# Design review: a helical minibinder on the MaoC-like domain strand surface

This site asks a small protein to satisfy two kinds of chemistry at once. Greasy side chains lie along exposed strands, wanting to be covered, but charged residues sit among them and a polar loop borders them. A binder must bury the first without stranding the others.

The target is a bacterial MaoC-like domain-containing protein, and the binder is a minibinder of 63 residues. Every structure and every verdict on binding here comes from computation; nothing has been tested in the laboratory.

Target sequence: MIQAEDRKFVSLRIGEIASFERTIRADDVRAFADLSGDYSPLHMDDDYARSTQFGDRLVHGMFLGSLVSRLVGMHMPGKHALLMKESLEFKKPVRIGDTVRIEGEIMIASPSTHIIELDIRLYAENMLVATGRVHVQVRDE

Starting binder sequence: QHTEEEYRYLIDFIMDGVRKFKEKFGKQSDELEREVSKAMKMFGNGEDLDDIIEMLKEFLAAQ

Modelled complex:
């Protein structure tokens, strides 16, 4: 397991971007269903999903939300992060087999509160599939 | 004495104001951050949340 970054508030710069990629596997979707209890057939039943307008199973929106948690808690700011608020808009479906790139960009940094606001962007196959915003308190010293 | 809900409301209001200022003027404001610092001190001292919000609204309206 890669260790979480140790970013102090004063080191964080507006415009700084953290990112990572993850190729979504069927096992990931099953693991998320097991963890969350969300066994909705849109995510878990090939025959049902094939019959929908989507034509195949979709990855849980909240699994994608959990990847934002990784961005914040591991990559930027890392171990000092307290995620206070996350909002996401899902613009396009994400499917098993897609490689998702998660980007977080620091847009706002408030020294008086030690809170940063990140713009969140998720891409699958180079298409924007979700956008979001997070507020993160940097609990350093 | 303030609740977690009041704290969250204040933080949301502040972050929205700072973001909107940056959108309008292209950068964050040192003056706004000083006003935010004042607001956080007032909040920590138990001053009325409505008074703190009004102070911030007046400052933002003057920008």
């Amino acid at each position: 397991m890669i260790q979480a970054e140790d970013r102090k508030f004063v080191s964080l710069r507006i415009g700084e971007i953290a990112s990572f990629e993850r190729t979504i596997r069927a096992d990931d979707v099953r693991a998320f269903a097991d963890l969350s209890g969300d066994y909705s057939p849109l995510h878990m039943d090939d025959d049902y999903a094939r019959s929908t307008q989507f034509g195949d199973r979709l990855v849980h929106g909240m699994f994608l939300g959990s990847l934002v948690s990784r961005l914040v808690g591991m990559h930027m700011p890392g171990k000092h992060a307290l995620l206070m608020k996350e909002s996401l808009e899902f613009k396009k479906p994400v499917r098993i087999g897609d490689t998702v790139r998660i980007e977080g960009e620091i847009m706002i940094a408030s020294p008086s509160t030690h809170i940063i606001e990140l713009d969140i962007r998720l891409y699958a196959e180079n298409m924007l599939v979700a956008t979001g915003r997070v507020h993160v308190q940097v609990r350093d010293e | 004495q303030h609740t977690e809900e009041e704290y969250r409301y204040l933080i949301d209001f502040i972050m929205d104001g700072v973001r909107k200022f940056k959108e309008k003027f292209g950068k964050q404001s040192d003056e706004l951050e000083r006003e935010v610092s004042k607001a956080m001190k007032m909040f920590g001292n138990g001053e009325d949340l409505d008074d703190i919000i009004e102070m911030l609204k007046e400052f933002l309206a003057a920008q």

On the target, Met84, Ile108, Ile115 and Ile116 supply the greasy surface. Lys85, Glu117, Arg133 and His135 bring charge or polarity, and Ser110, Pro111, Ser112 and Thr113 form the polar edge. The binder meets them mainly with its first two helices. Each round below starts from the working design, meaning the best one so far.

## Round 1: Arg8Met and Met15Arg

Here the substitutions Arg8Met and Met15Arg, both in helix 1, were predicted to lower binding by a wide margin, so the starting design stayed the working design. Binder Arg8 had hydrogen-bonded to the backbone of target Met84 and packed against it, while Met15 covered Ile108, Ile115 and His135. The model settled on no reliable placement for the pair. Putting a charge at 15, against isoleucines, probably hurt, though the two changes cannot be separated.

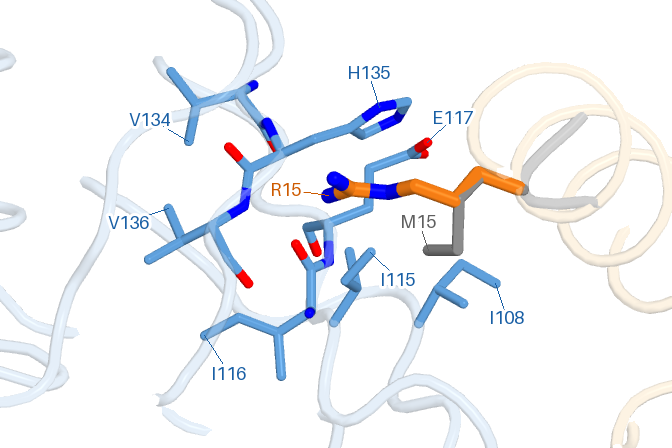
Met15Arg laid onto the earlier pose, with the old side chain gray, the new one orange and target residues, including Ile108, Ile115 and His135, blue. Here and below, any dashes link polar atoms that lie close in one sampled model; the description keeps to bonds found in a majority of the models.

## Round 2: Ile11Lys and Gln28Phe

Note that Ile11Lys with Gln28Phe was expected to weaken the complex greatly, and the working design was kept. Binder Ile11, in helix 1, had packed on target Thr113 and Ile115. Gln28, in the loop after that helix, had packed on Ile14 and Ile108 and hydrogen-bonded to the backbone of Ala109. No trustworthy pose emerged for the variant. Lysine is a poor match for the greasy contact at Ile115, and phenylalanine cannot replace glutamine's side-chain hydrogen bond; either may have contributed.

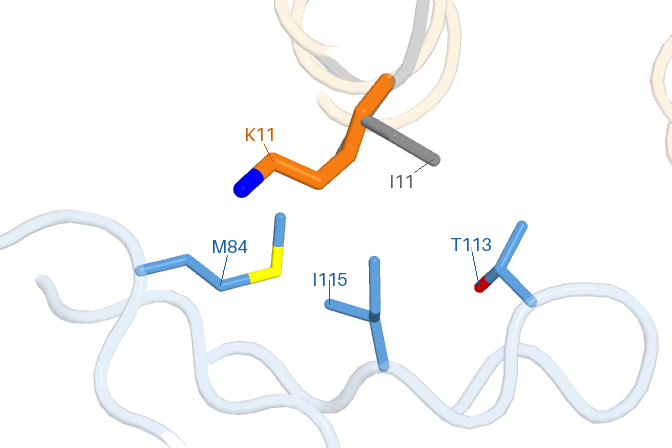
Ile11Lys laid onto the earlier pose, with target Met84, Thr113 and Ile115.

## Round 3: Arg8Asn and Val18Asp

Arg8Asn and Val18Asp, both in helix 1, left the binder's predicted hold on the target far looser than in the working design, which was retained. Asn8 lost the steady contact that Arg8 had made with Met84. Asp18 still packed on Ile108, as Val18 had, but acid against isoleucine is an unfavorable pairing and may be part of the cost. Farther away, binder Glu33 lost some of its contacts with Ser110 and Ser112, while Met15 gained packing on Ile116 and Glu117.

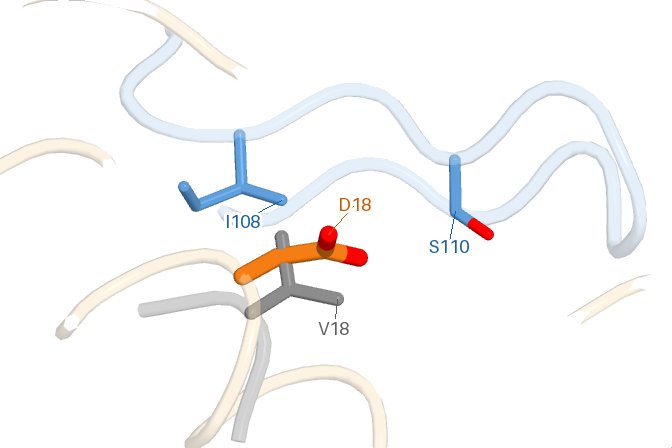
Val18Asp, with target Ile108 and Ser110.

## Round 4: Met15Phe and Ser37Gly

Following Met15Phe in helix 1 and Ser37Gly in helix 2, the binder was predicted to bind the target much more tightly, and this pair became the new working design. Met15 had packed on Ile108, Ile115 and His135; Phe15 kept all three and added Ser110 and Glu117. Ser37 had made only slight contact with Ser112, whereas Gly37 formed a hydrogen bond to it through its own backbone. The larger aromatic side chain probably covers more of the strand surface, but this round does not divide the credit between the two changes.

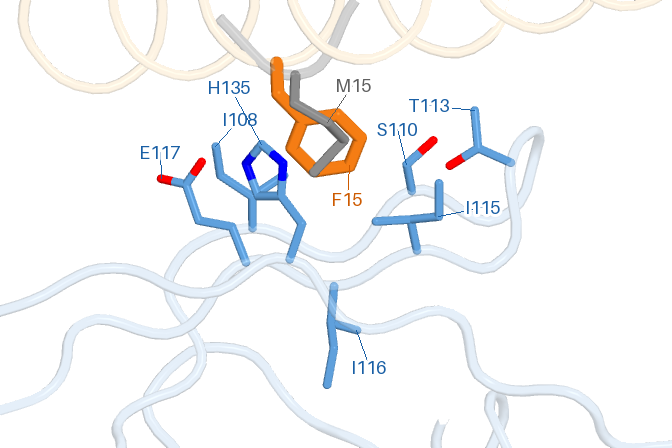
Met15Phe, with target residues including Ile108, Ser110, Ile115, Glu117 and His135.

## Round 5: Val18Thr and Glu33Phe

Here the combination of Val18Thr and Glu33Phe was predicted to lower binding severely, so the Phe15, Gly37 design carried on. Val18 had packed on target Ile108. Glu33, in helix 2, had hydrogen-bonded to Ser110 and Ser112 and packed on Ser110 and Pro111. The variant's pose could not be trusted. Phenylalanine has no side-chain group to hydrogen-bond with the serines, a likely problem, though Val18Thr may have added to it.

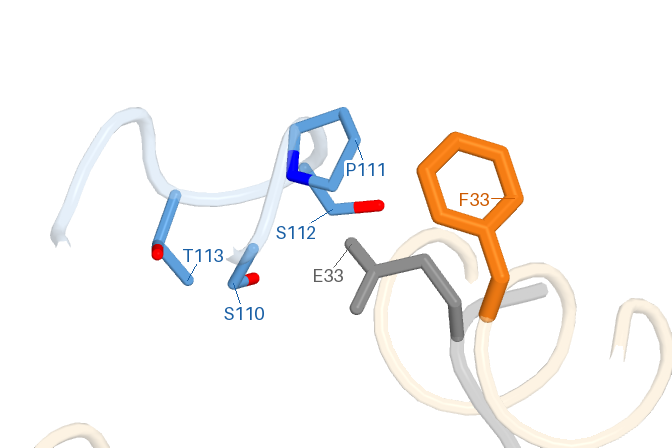
Glu33Phe laid onto the earlier pose, with target Ser110, Pro111, Ser112 and Thr113.

## Round 6: Arg19Leu

Note that Arg19Leu, a lone substitution in helix 1, was expected to weaken the complex greatly; the working design did not change. Arg19 had formed a salt bridge with target Glu117 and packed on Ile108 and Arg133, despite sharing a positive charge with the latter. With leucine, no dependable pose remained. The likeliest reason is that a neutral side chain leaves Glu117 without its charge partner.

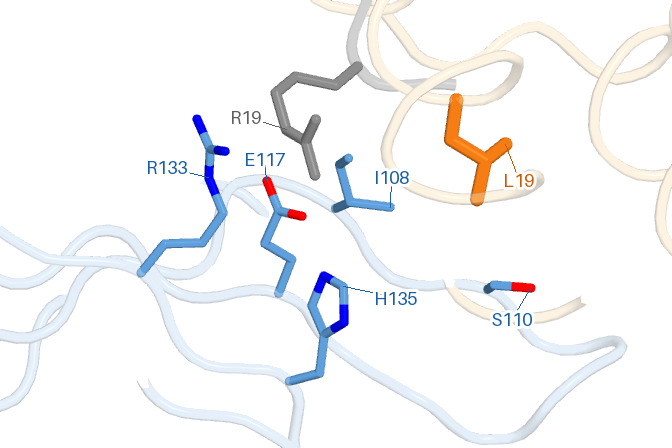
Arg19Leu laid onto the earlier pose, with target residues including Ile108, Glu117 and Arg133.

## Round 7: Gly44Lys

Gly44Lys, in helix 2, left the binder's predicted hold on the target about as it was in the working design, and it was not carried forward. Neither Gly44 nor Lys44 made steady contact with the target. The added charge presumably matters little because it sits away from the interface.

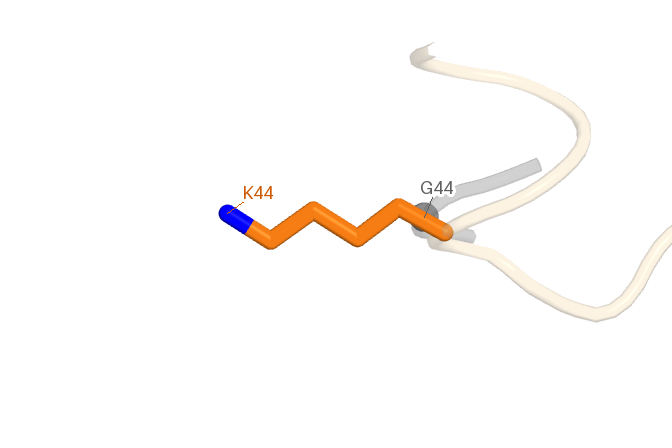
Gly44Lys, with no target residue near enough to be drawn.

## Round 8: Ile11Met and Glu33Leu

Following Ile11Met and Glu33Leu, the binder was predicted to bind the target far less tightly, so the working design stood. Ile11 had packed on target Thr113 and Ile115, and Glu33 had held Ser110 and Ser112 by hydrogen bonds. The modelled pose was again unreliable. Methionine is still greasy, so losing the polar group at 33 looks the likelier fault, but the pair was never split.

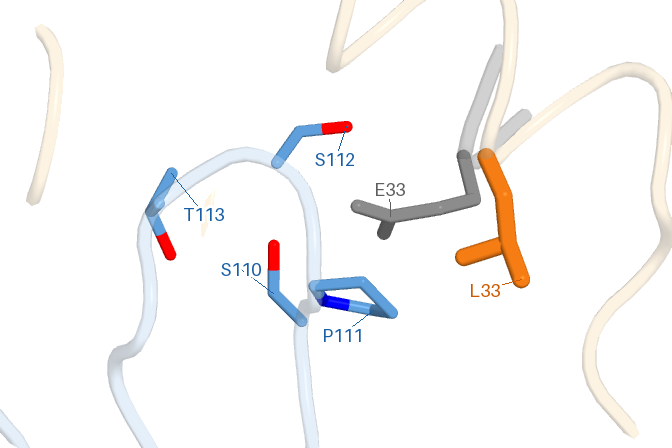
Glu33Leu laid onto the earlier pose, with target Ser110, Pro111, Ser112 and Thr113.

## Round 9: Tyr7Asn and Arg8Val

Here Tyr7Asn and Arg8Val, neighbors in helix 1, were predicted to lower binding by a wide margin, and the working design was kept. Asn7 lost Tyr7's hydrogen bond to target Gln137 and only grazed Met84. Val8 made no steady contact, whereas Arg8 had both packed on Met84 and hydrogen-bonded to its backbone. Valine cannot make that side-chain hydrogen bond, which may explain part of the loss. Contacts from Ile11, Val36 and Gly37 to the Ser112 and Thr113 edge also disappeared, although Glu33 gained packing on Ser112.

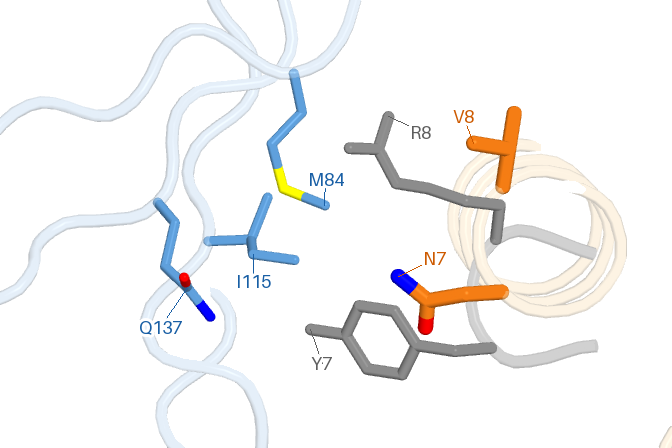
Tyr7Asn and Arg8Val, with target Met84, Ile115 and Gln137.

## Round 10: Val18His

Note that Val18His, made alone in helix 1, was expected to strengthen the complex, and it joined Phe15 and Gly37 in the new working design. Both Val18 and His18 packed on target Ile108. Elsewhere, Phe15 gained packing on Ile116, but Arg19 and Gln28 lost theirs on Ile108, and Glu33 lost its backbone hydrogen bond to Ser112. This mixed set of contacts does not clearly explain the gain.

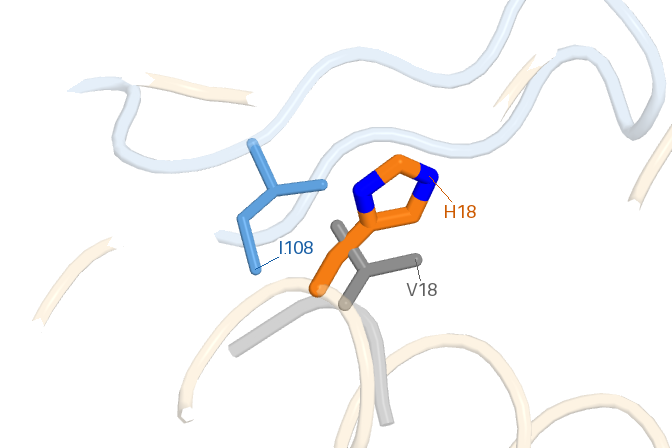
Val18His, with target Ile108.

## Round 11: Ile14Tyr and Glu33Lys

Ile14Tyr, in helix 1, and Glu33Lys, in helix 2, left the binder's predicted hold on the target far looser than in the working design, which remained in place. Ile14 had only brushed target Thr113, while Glu33 still hydrogen-bonded to Ser110 and Ser112 and packed on Ser110 and Pro111. No pose could be relied on. Swapping the acid for a base at 33 is the more obvious disruption, though tyrosine's bulk may also have mattered.

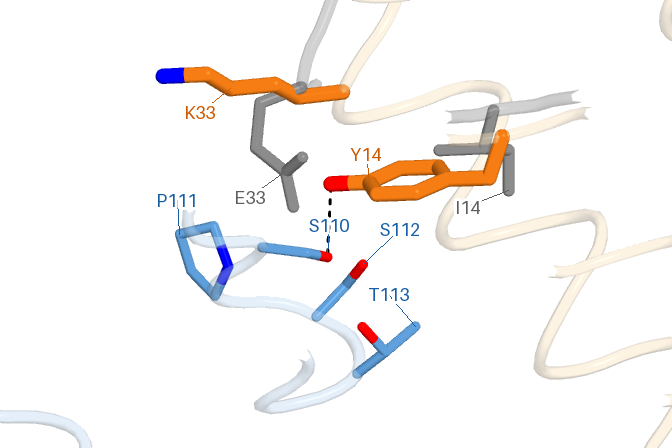
Glu33Lys and Ile14Tyr, with target Ser110, Pro111, Ser112 and Thr113.

## Round 12: Glu5Ala

Following Glu5Ala in helix 1, the binder was predicted to bind about as tightly as the working design, which was left unchanged. Neither side chain made steady contact with the target, so removing this charge probably cost no direct interaction.

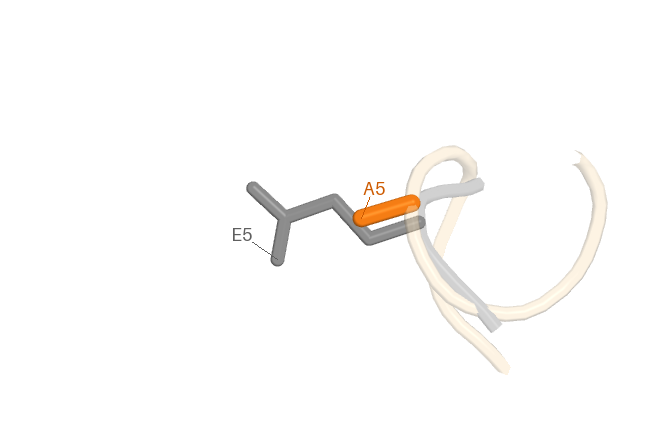
Glu5Ala, with no target residue near enough to be drawn.

## Round 13: Phe25Tyr and Leu32Phe

Here Phe25Tyr in helix 1 and Leu32Phe in helix 2 were predicted to keep binding roughly steady, and neither was adopted. No steady target contact was present at either position before or after. Val36 gained packing on target Ser112, without a noticeable overall benefit.

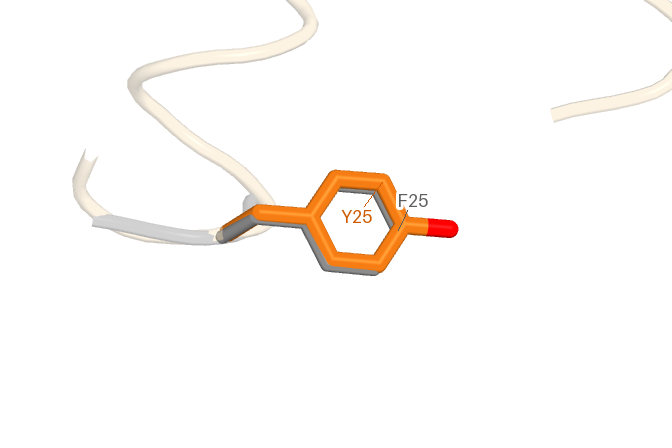
Phe25Tyr, with no target residue near enough to be drawn.

## Round 14: Phe15Thr

Note that Phe15Thr, tested alone, was expected to weaken the complex greatly, so Phe15 stayed. Phe15 had packed on target Ile108, Ser110, Ile115, Ile116, Glu117 and His135; Thr15 kept only the last two. The small side chain probably leaves the isoleucines uncovered. The salt bridge between binder Asp12 and target Lys85 was lost too, while Ile14 gained packing on Thr113.

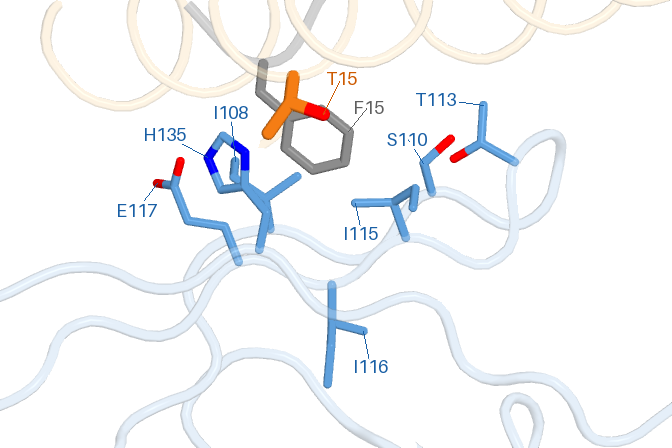
Phe15Thr, with target residues including Ile108, Ile115, Ile116, Glu117 and His135.

## Round 15: Glu54Gln

Glu54Gln, in helix 3, left the binder's predicted hold on the target much as it was, and the working design continued. Neither the acid nor its neutral counterpart made steady contact, which fits a position outside the interface.

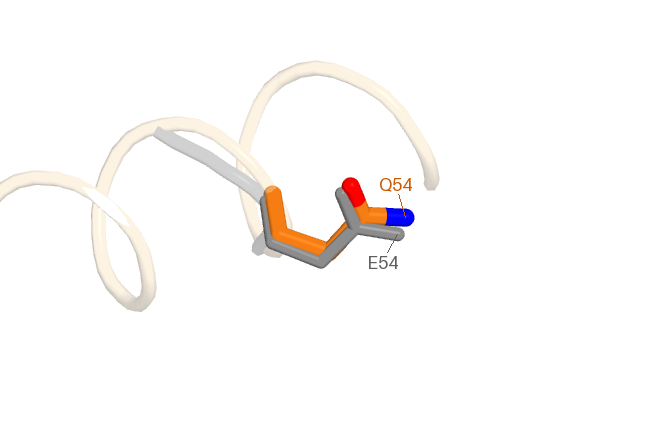
Glu54Gln, with no target residue near enough to be drawn.

## Round 16: Phe15Gln and Val36Gln

Following Phe15Gln and Val36Gln, the binder was predicted to bind the target far less tightly, and the working design was retained. Phe15 had covered the isoleucines, while Val36, in helix 2, had lightly touched Ser110, Ser112 and Thr113. The variant had no dependable pose. A polar amide is a weak substitute for an aromatic ring over greasy residues, though Val36Gln may share the blame.

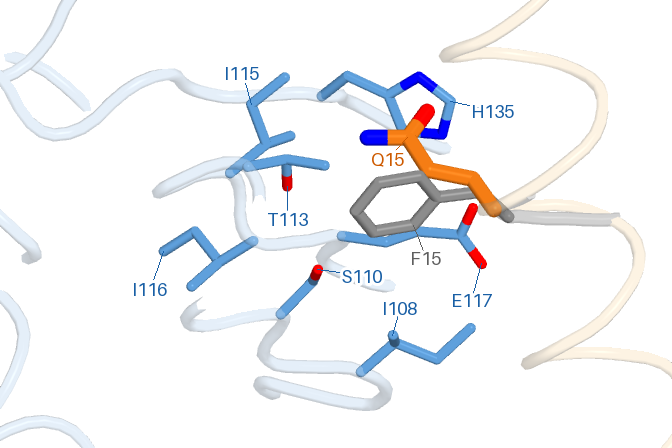
Phe15Gln laid onto the earlier pose, with target residues including Ile108, Ile115, Ile116 and His135.

## Round 17: Tyr7Phe and Phe15Met

Here Tyr7Phe and Phe15Met, both in helix 1, were predicted to lower binding, plainly but less drastically than the worst variants, and the working design held. Met15 still packed on target Ile108, Ile115, Glu117 and His135 but lost Ser110 and Ile116. Phe7 kept Tyr7's faint contact with Met84 and Gln137 but not with Ile115. The narrower reach of methionine is a plausible cause, not an isolated one.

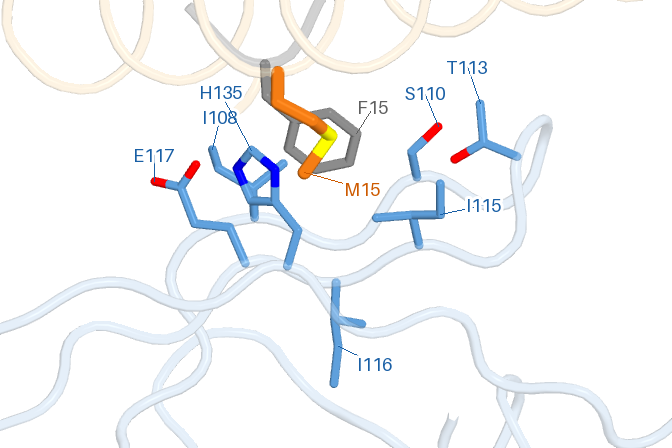
Phe15Met, with target residues including Ile108, Ser110, Ile115, Ile116 and His135.

## Round 18: Val36Pro

Note that Val36Pro, alone in helix 2, was expected to weaken the complex greatly, so it was not carried forward. Val36 had made only light contact with target Ser110, Ser112 and Thr113, too little to account for so large a loss. Proline tends to disrupt helices, which may have disturbed the neighboring contacts; no reliable pose was left to inspect.

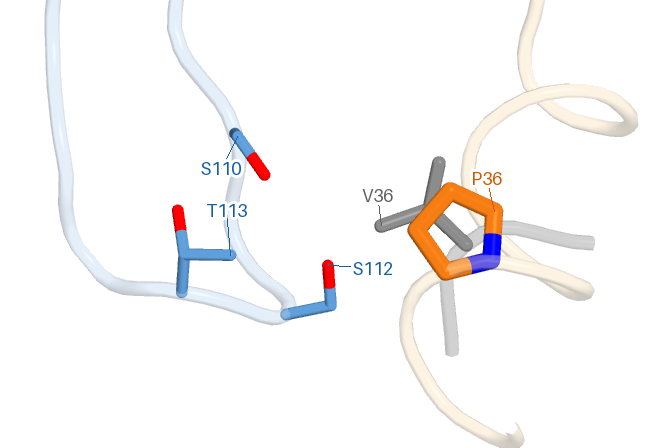
Val36Pro, with target Ser110, Ser112 and Thr113.

## The resulting design

The overall best was the Round 10 design, carrying Met15Phe, Ser37Gly and Val18His. It was predicted to bind far better than the start, with a confidently modelled interface.

Final binder sequence: QHTEEEYRYLIDFIFDGHRKFKEKFGKQSDELEREVGKAMKMFGNGEDLDDIIEMLKEFLAAQ

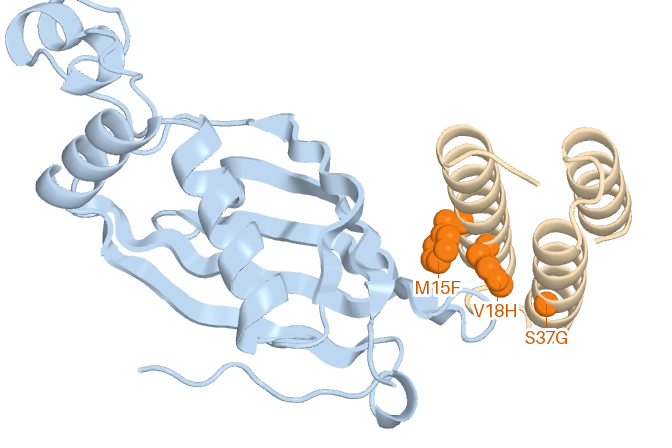
The whole final complex, with the target pale blue, the binder pale orange and the side chains that differ from the start shown as orange spheres.

## What this target wants from a binder

The predictions favor a broad, greasy aromatic at binder position 15, over target Ile108, Ile115 and Ile116. Phenylalanine did best there; threonine alone was far worse, and arginine, glutamine and methionine all fell short in paired changes. Position 18 favors histidine over valine, for reasons the contacts leave open, while aspartate and threonine appeared only in losing pairs.

Charge and hydrogen bonding matter around that center. Arginine at 19 is favored opposite target Glu117, and its loss to leucine was costly on its own. Keeping arginine at 8, near Met84, and glutamate at 33, facing Ser110 and Ser112, is also favored, but every replacement at those positions came with another change. The same doubt covers isoleucine at 11 and glutamine at 28.

Proline at 36 is best avoided. Gly37 arrived together with Phe15, so its own value is unknown. Asp12, Lys22 and Met40 also contact the target in the final model but were never varied. Positions 5, 44 and 54 tolerated the single changes tried, and 25 and 32 tolerated theirs together, which makes them the safer places to adjust other properties.